# Mutating a minibinder against mycobacterial Phd_YefM

The target is a Mycobacterium protein, or possibly one domain of it, from the Phd_YefM family of antitoxins.

Target sequence: MEHTIGIGQLRGATCAYLRQVAAGESLYVKRRGRVVARIEAVPKGAPGGGTGQSVASPPHPVVVDLSHFRSHAGRYFDRVAAGESIVIVHQGGQLARISG

Starting minibinder, 81 residues: NNMSEKAYEKLSKKIVRNMHGGGGIKTSKDFINAMSKLPKSEIKEILDDVEDFLDDYSSPKYKGARKVLREIRRELKKLLQ

Modelled complex:
Amino acid sequence: MEHTIGIGQLRGATCAYLRQVAAGESLYVKRRGRVVARIEAVPKGAPGGGTGQSVASPPHPVVVDLSHFRSHAGRYFDRVAAGESIVIVHQGGQLARISG
Amino acid sequence: NNMSEKAYEKLSKKIVRNMHGGGGIKTSKDFINAMSKLPKSEIKEILDDVEDFLDDYSSPKYKGARKVLREIRRELKKLLQ
């Protein structure tokens, strides 16, 4: 199921929305009526069995702590609009990936 | 610079609480006084945040919170002139 939310909604309930993503939902993010990004679960290409095979890792997005992302979301969505992708992390775990 | 970023983060949290009825912002006056001490680039970012919340929380149930945010928007625009 796909959902569209605004940046303000995302900032107001960040953890709840990221739980929806972790449960398999994709979120589209709008700003001023335009969709500017998509939030989805981190791809399941993680190293098998914890062997540390980083060669098989996905592309290297910008990594952002959850707290910093919440406080500066507008900046990060500006960067996504410019072609970057972002991975949100918390307590050593990857929560979500954001791309344009 | 680090001090102004901490002030910005504290403010962002107060705006979120205001939209959820948590009483984070009682009036705009003390808020605007604190904001007038920030660099204009950070004031512009706060204005963008306020606009994002006003766009997304438009239902009548947010009428009181929206009134406070509209007052804040007006005053932030004055600071940027």

The site is mostly helical and rich in arginine. On the target, Gly6, Gly8 and Gly12 leave backbone accessible around Ile7, Gln9 and Arg11. Arg31 and Arg32 add positive charge, and a separate helical stretch presents Ser71, His72, Arg75 and Asp78. The binder meets this surface with helices 1 and 3 and the loop after helix 3.

All structures and outcomes here come from computation, not from measurement. Each mutant is made from, and compared with, the best design so far, called the incumbent.

## 1. Glycine 22 to threonine and glutamate 45 to glutamine

Binder Gly22 lies in a loop with no steady target contact, while Glu45 in helix 3 rests against target Arg75 and forms a salt bridge with it. The pair of mutations is predicted to be helpful, and this mutant becomes the incumbent.

Gln45 still lies against Arg75, now with a hydrogen bond, and Thr22 makes no lasting contact. A neutral amide seems an adequate partner for this arginine, but either mutation could supply the gain.

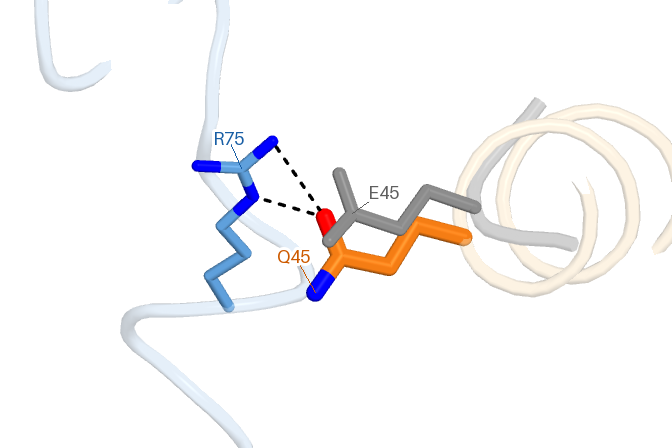
Binder glutamate 45 to glutamine beside target Arg75, with the old side chain gray, the new one orange and the target residue blue. Only one of the repeated predictions is pictured each time, with dashes for its possible hydrogen bonds; the text goes by what most predictions agree on, which may be fewer bonds.

## 2. Asparagine 18 to glutamate and glutamine 45 to glutamate

Binder Asn18 in helix 1 has no regular partner on the target, and Gln45 hydrogen-bonds to target Arg75. Predicted binding is reduced.

Glu45 recovers its salt bridge but does not nestle against Arg75, and Glu18 finds no partner. Restoring a charge pair does not ensure a gain, although the two mutations cannot be judged separately here.

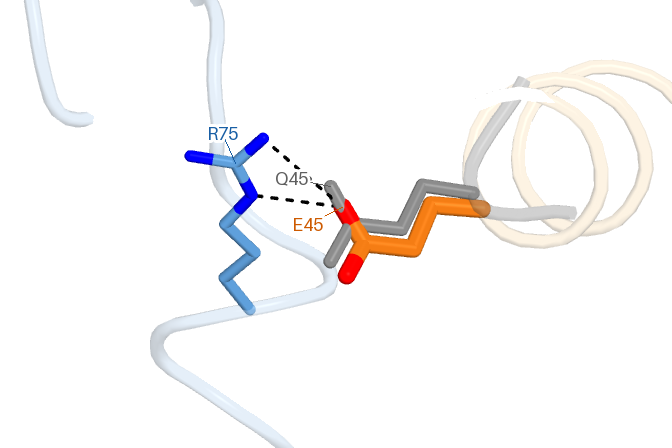
Binder glutamine 45 to glutamate, with target Arg75.

## 3. Asparagine 18 to glutamate and aspartate 49 to methionine

The mutation at binder Asn18, which lacks a steady contact, now accompanies one at Asp49, a helix 3 residue salt-bridged to target Arg11. The mutant is expected to be a weaker binder.

Met49 lies against Arg11, and binder Asp52 takes up a salt bridge to that arginine. Binder Ser12 loses its hydrogen bonds to target Arg11 and Ser71, and binder His20 no longer rests on target Gly12. Glu18 remains without a partner. Helix 1 may be seated less well, but this mutant alone cannot show which mutation is responsible.

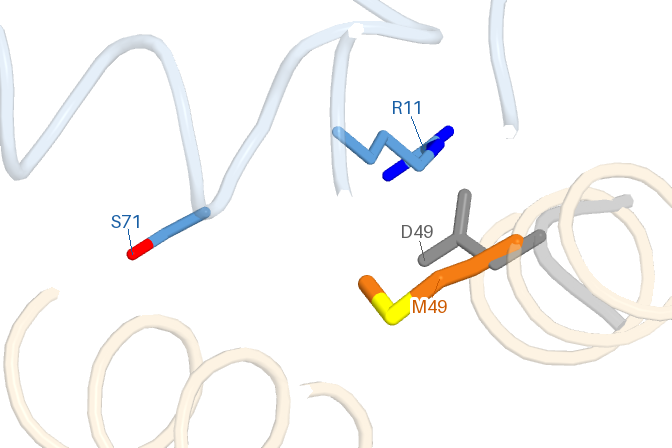
Binder aspartate 49 to methionine, with target Arg11 and Ser71.

## 4. Tyrosine 8 to lysine and aspartate 48 to arginine

In binder helix 1, Tyr8 leans on target His72 and Arg75. Asp48, in helix 3, only grazes target Arg31 and Arg32. Together the mutations are predicted to be harmful.

Arg48 gains a salt bridge to target Asp78 but sits near Arg31, while Lys8 sits near Arg75. Binder Glu9, Ser12 and His20 also lose contacts. Repulsion from the target's arginines is a likely cost, as is the missing aromatic ring.

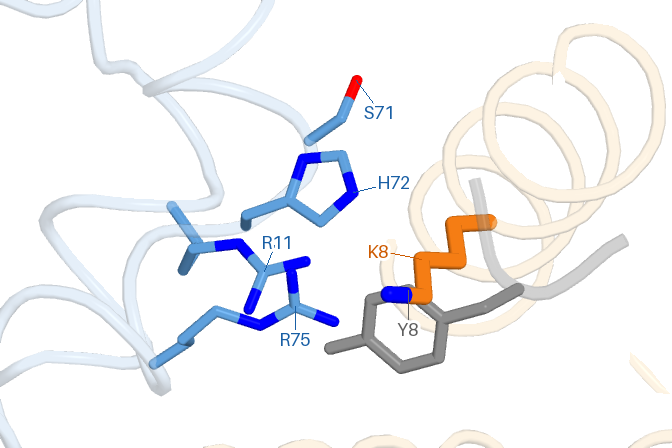
Binder tyrosine 8 to lysine, with target Arg11, Ser71, His72 and Arg75.

## 5. Histidine 20 to aspartate and aspartate 49 to serine

Binder His20 in helix 1 covers target Gly12 and hydrogen-bonds to its backbone, and binder Asp49 pairs with target Arg11. Predicted binding is greatly reduced.

The binder cannot be placed reliably, so its new contacts are unknown. Both replacements are smaller and may fail to reach the former partners.

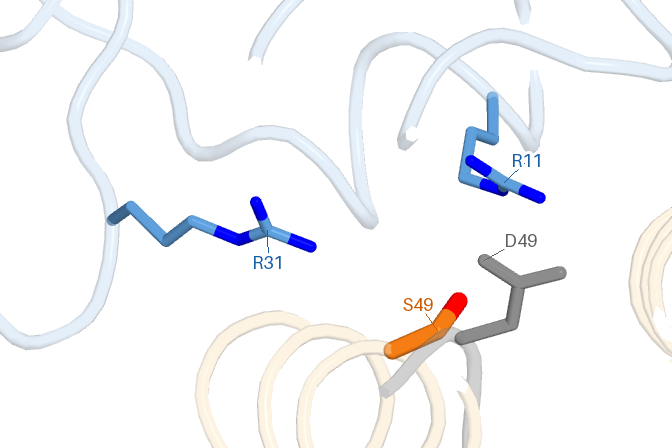
Binder aspartate 49 to serine, with target Arg11 and Arg31.

## 6. Tyrosine 57 to leucine

Binder Tyr57, in the loop after helix 3, lies over target Gly8 and Gln9. With leucine there, the design is expected to be a far weaker binder.

No dependable model of the complex emerges. A flat ring plausibly covers the backbone around a glycine better than a branched aliphatic side chain does.

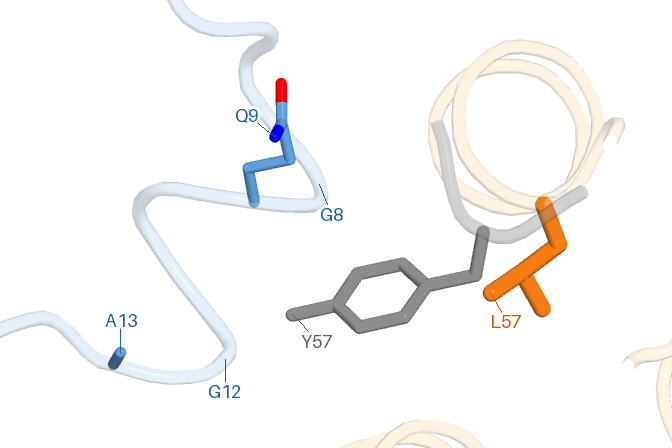
Binder tyrosine 57 to leucine, with target Gly8, Gln9, Gly12 and Ala13.

## 7. Glutamate 5 to phenylalanine

Early in helix 1, binder Glu5 touches and hydrogen-bonds to target His72 and forms a salt bridge with target Arg75. The mutation is predicted to be harmful.

Phe5 lies against both residues but supplies neither polar interaction. Binder Val16 gains contact with target Gly12, while binder Tyr8 and Glu9 come off His72 and Ser12 loses its bond to target Ser71. Nonpolar contact apparently does not replace what the carboxylate provides.

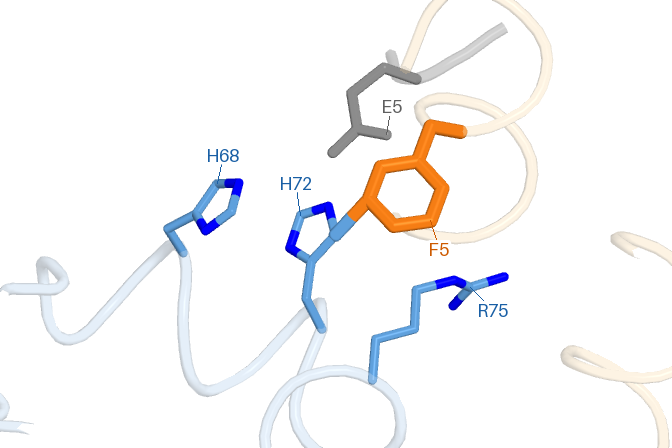
Binder glutamate 5 to phenylalanine, with target His68, His72 and Arg75.

## 8. Glutamate 5 to arginine

This mutation reverses the charge of binder Glu5, the partner of target His72 and Arg75. Predicted binding is reduced.

Arg5 hydrogen-bonds to target His68 instead. That bond probably does not repay the loss of both original partners, and a positive side chain cannot form the salt bridge with Arg75.

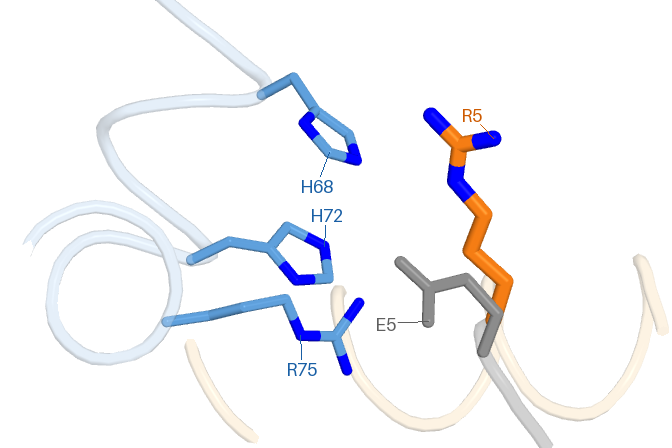
Binder glutamate 5 to arginine, with target His68, His72 and Arg75.

## 9. Serine 12 to glutamate

From helix 1, binder Ser12 hydrogen-bonds to target Arg11 and the backbone of target Ser71. A weaker binder is expected from this mutation.

Glu12 forms a salt bridge with Arg11. However, binder Tyr8 shifts from target His72 to Arg11, and binder Glu5 loses its polar links to target His72 and Arg75. The longer side chain seems to win its charge pair at its neighbours' expense.

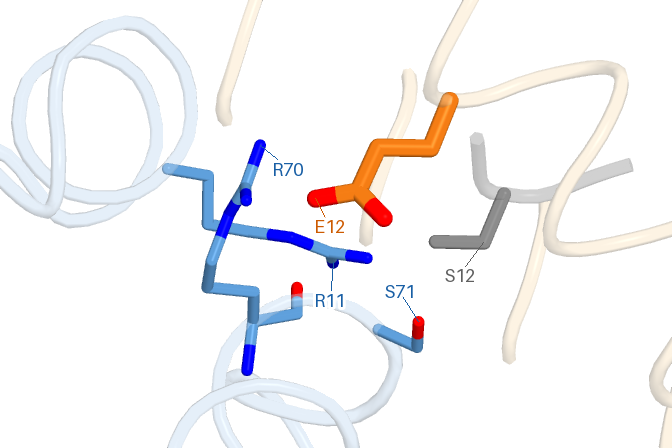
Binder serine 12 to glutamate, with target Arg11, Arg70 and Ser71.

## 10. Glutamate 5 to isoleucine and valine 16 to phenylalanine

Both positions are in binder helix 1, where Glu5 engages target His72 and Arg75 and Val16 just brushes target Arg11 and Gly12. The combination is predicted to be harmful.

Phe16 settles on Gly12, but binder His20 no longer does, and binder Ser12 loses its bond to target Ser71. Ile5 scarcely reaches His72. Losing Glu5 could explain the result, as in the single mutants, so the effect of Phe16 remains uncertain.

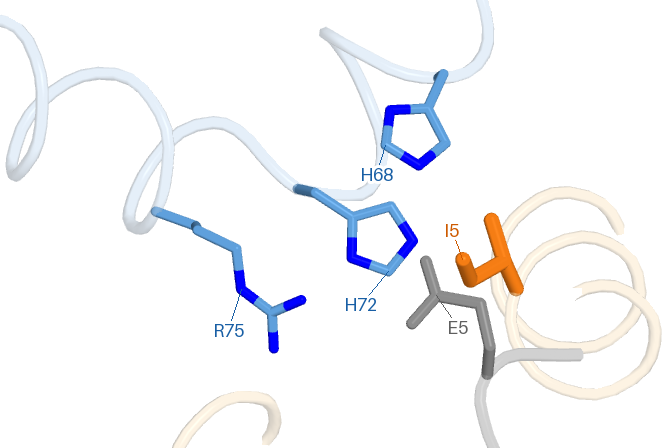
Binder glutamate 5 to isoleucine, with target His68, His72 and Arg75.

## 11. Aspartate 49 to tyrosine

An aromatic ring replaces binder Asp49, the salt-bridge partner of target Arg11. Predicted binding is sharply reduced.

The modelled placement is too uncertain to read contacts from. One possibility is that a bulky, rigid ring does not fit beside Arg11.

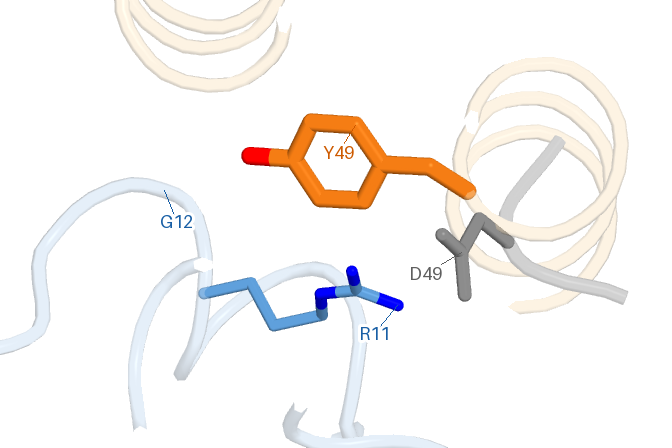
Binder aspartate 49 to tyrosine, with target Arg11 and Gly12.

## 12. Glutamate 5 to aspartate and tyrosine 57 to arginine

Binder Glu5 holds target His72 and Arg75, and binder Tyr57 covers target Gly8 and Gln9. This mutant is expected to bind more weakly.

Asp5 keeps the charge but hardly reaches its partners, and Arg57 has no stable contact. Binder Asp56 loses its contact with target Gly6 and its bonds to the backbone of Ile7 and Gly8, though binder Asp55 gains one to the backbone of target Arg32. Length at position 5 and the ring at 57 may both matter.

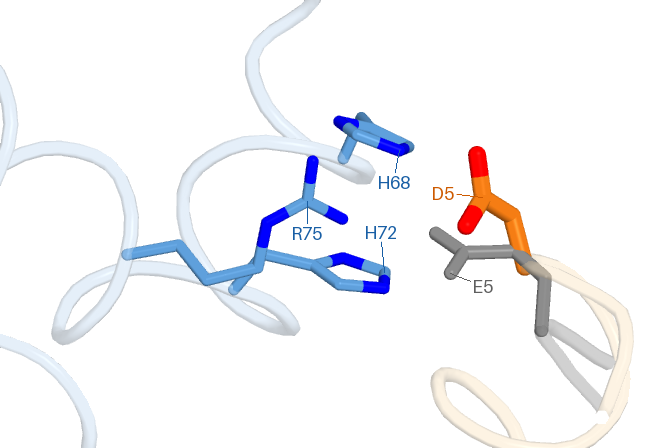
Binder glutamate 5 to aspartate, with target His68, His72 and Arg75.

## 13. Tyrosine 57 to phenylalanine

Only the hydroxyl is removed from binder Tyr57, whose ring lies on target Gly8 and Gln9. The mutation is predicted to be harmful.

Phe57 keeps both contacts, yet binder His20 lets go of target Gly12 and binder Ser12 loses its bond to target Ser71. The local contacts do not explain why the hydroxyl matters. The penalty is smaller than with leucine, consistent with a preference for a ring.

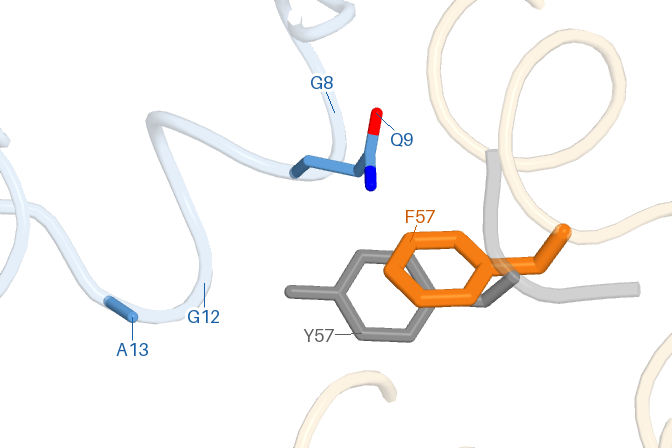
Binder tyrosine 57 to phenylalanine, with target Gly8, Gln9, Gly12 and Ala13.

## 14. Aspartate 55 to proline

Binder Asp55, late in helix 3, makes only glancing contact with target Arg32. The mutant is expected to be a much weaker binder.

There is no trustworthy bound structure. Proline lacks the backbone NH used in helical hydrogen bonding, so it may distort the turn that positions binder Asp56 and Tyr57.

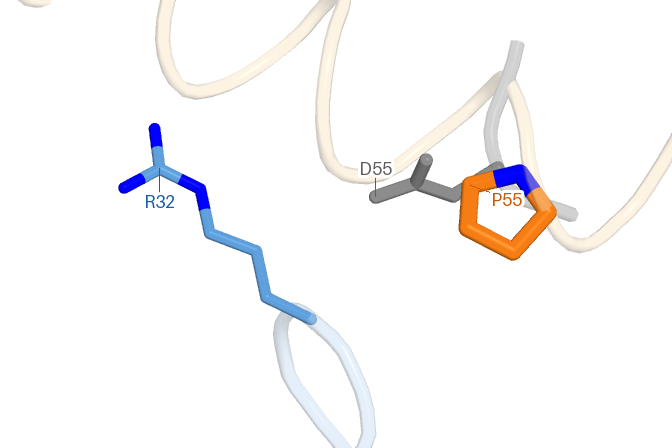
Binder aspartate 55 to proline, with target Arg32.

## 15. Aspartate 49 to methionine

Binder Asp49, salt-bridged to target Arg11, is the only residue changed. Predicted binding is greatly improved, and the mutant becomes the incumbent, retaining Thr22 and Gln45.

Met49 lies against Arg11, while binder Asp52 gains both close contact and a salt bridge with that arginine. Binder Ser12 gives up its bond to Arg11, and binder Asp56 its contacts with target Gln9. Flexible methionine probably fits along the arginine in a way tyrosine cannot, leaving Asp52 to balance the charge.

Mutant 3 differs from this one only by having Glu18, so that residue is predicted to be harmful in this setting despite having no steady target contact.

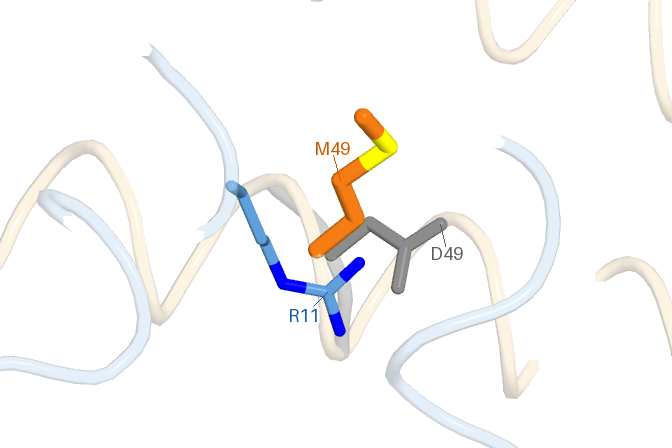
Binder aspartate 49 to methionine, with target Arg11.

## 16. Aspartate 52 to glutamate

In helix 3, binder Asp52 now sits against target Ile7 and Arg11 and forms salt bridges with target Arg11, Arg31 and Arg32. Lengthening it is predicted to be very harmful.

The complex can no longer be modelled with confidence. Because the charge is unchanged, the likely problem is geometry: an extra methylene may push the carboxylate out of its place among the arginines.

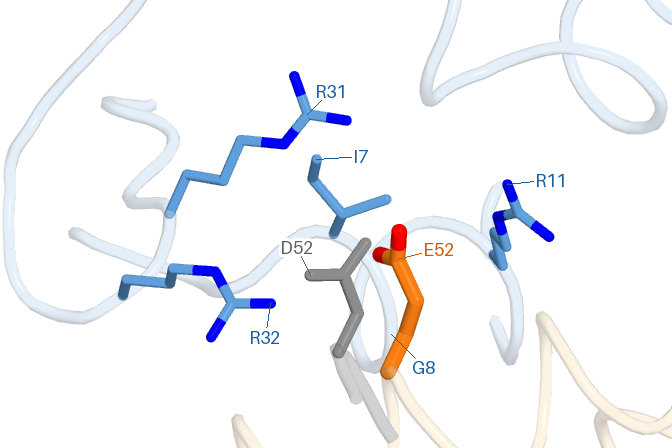
Binder aspartate 52 to glutamate, with target Ile7, Gly8, Arg11, Arg31 and Arg32.

## 17. Phenylalanine 53 to serine

Binder Phe53 in helix 3 spreads across target Gly8, Arg11 and Gly12. Predicted binding is severely reduced.

No reliable placement is found. Serine is presumably too small and polar to fill the shallow space left by the target's glycines.

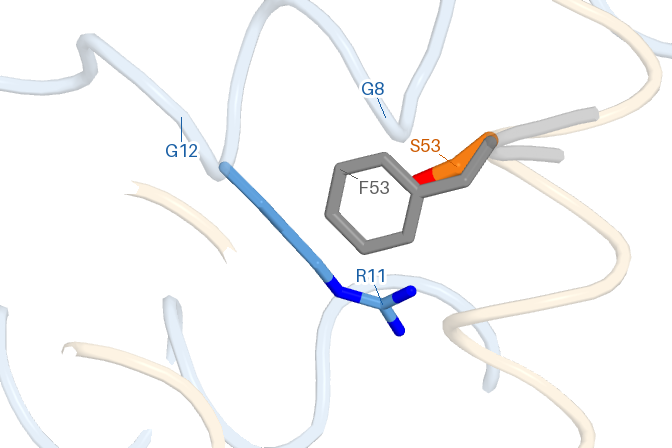
Binder phenylalanine 53 to serine, with target Gly8, Arg11 and Gly12.

## 18. Aspartate 55 to proline

This mutation recurs in the incumbent carrying Met49, where binder Asp55 forms a salt bridge with target Arg32. A far weaker binder is again expected.

The bound arrangement is once more uncertain. Proline was also very costly when Asp55 hardly met the target, which points more to backbone distortion than to the lost salt bridge.

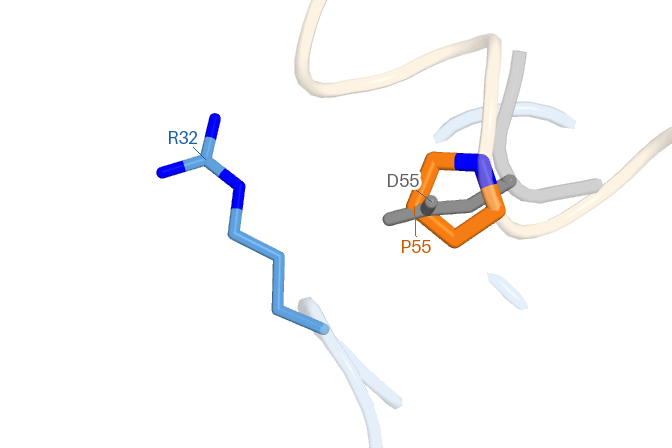
Binder aspartate 55 to proline, beside target Arg32.

## The best design and what the target wants

Mutant 15 is the best overall, with predicted binding far better than that of the starting design. It carries glycine 22 to threonine, glutamate 45 to glutamine and aspartate 49 to methionine.

Final sequence: NNMSEKAYEKLSKKIVRNMHGTGGIKTSKDFINAMSKLPKSEIKQILDMVEDFLDDYSSPKYKGARKVLREIRRELKKLLQ

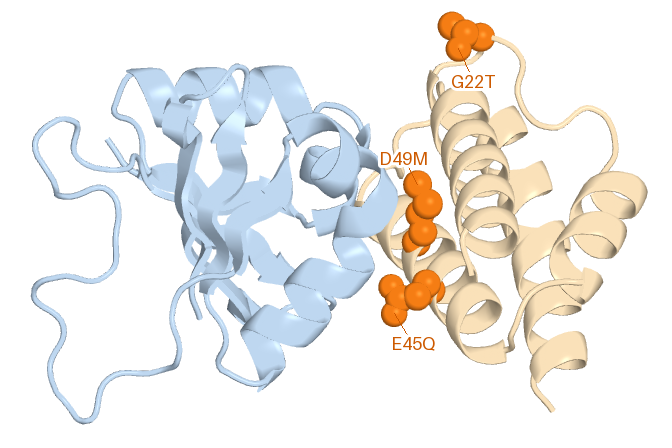
The whole final complex, with the target pale blue, the binder pale orange and side chains that differ from the start as orange spheres.

The predictions favor an interface built around target Arg11 and the nearby glycines. In binder helix 3, that means flexible, nonpolar methionine at 49, short, acidic aspartate at 52 among the arginines, and an aromatic ring at 53. Tyrosine is preferred at 57. Binder Asp56 and His20 hydrogen-bond to exposed target backbone, although neither is mutated on its own.

At target His72 and Arg75, the predictions favor glutamate at binder position 5, with Tyr8 and Glu9 alongside it and serine preferred to glutamate at 12. In the final model, binder Glu42 also pairs with Arg75, and binder Gln45 hydrogen-bonds to target Asp78 and the Arg75 backbone, though its benefit is never separated from that of Thr22.

The predictions disfavor proline at binder position 55, tyrosine at 49, a longer acid at 52, glutamate at 18 and, probably, positive charges near the target's arginines. They reward acidic side chains where length and position fit, and not where a new salt bridge displaces neighbouring contacts.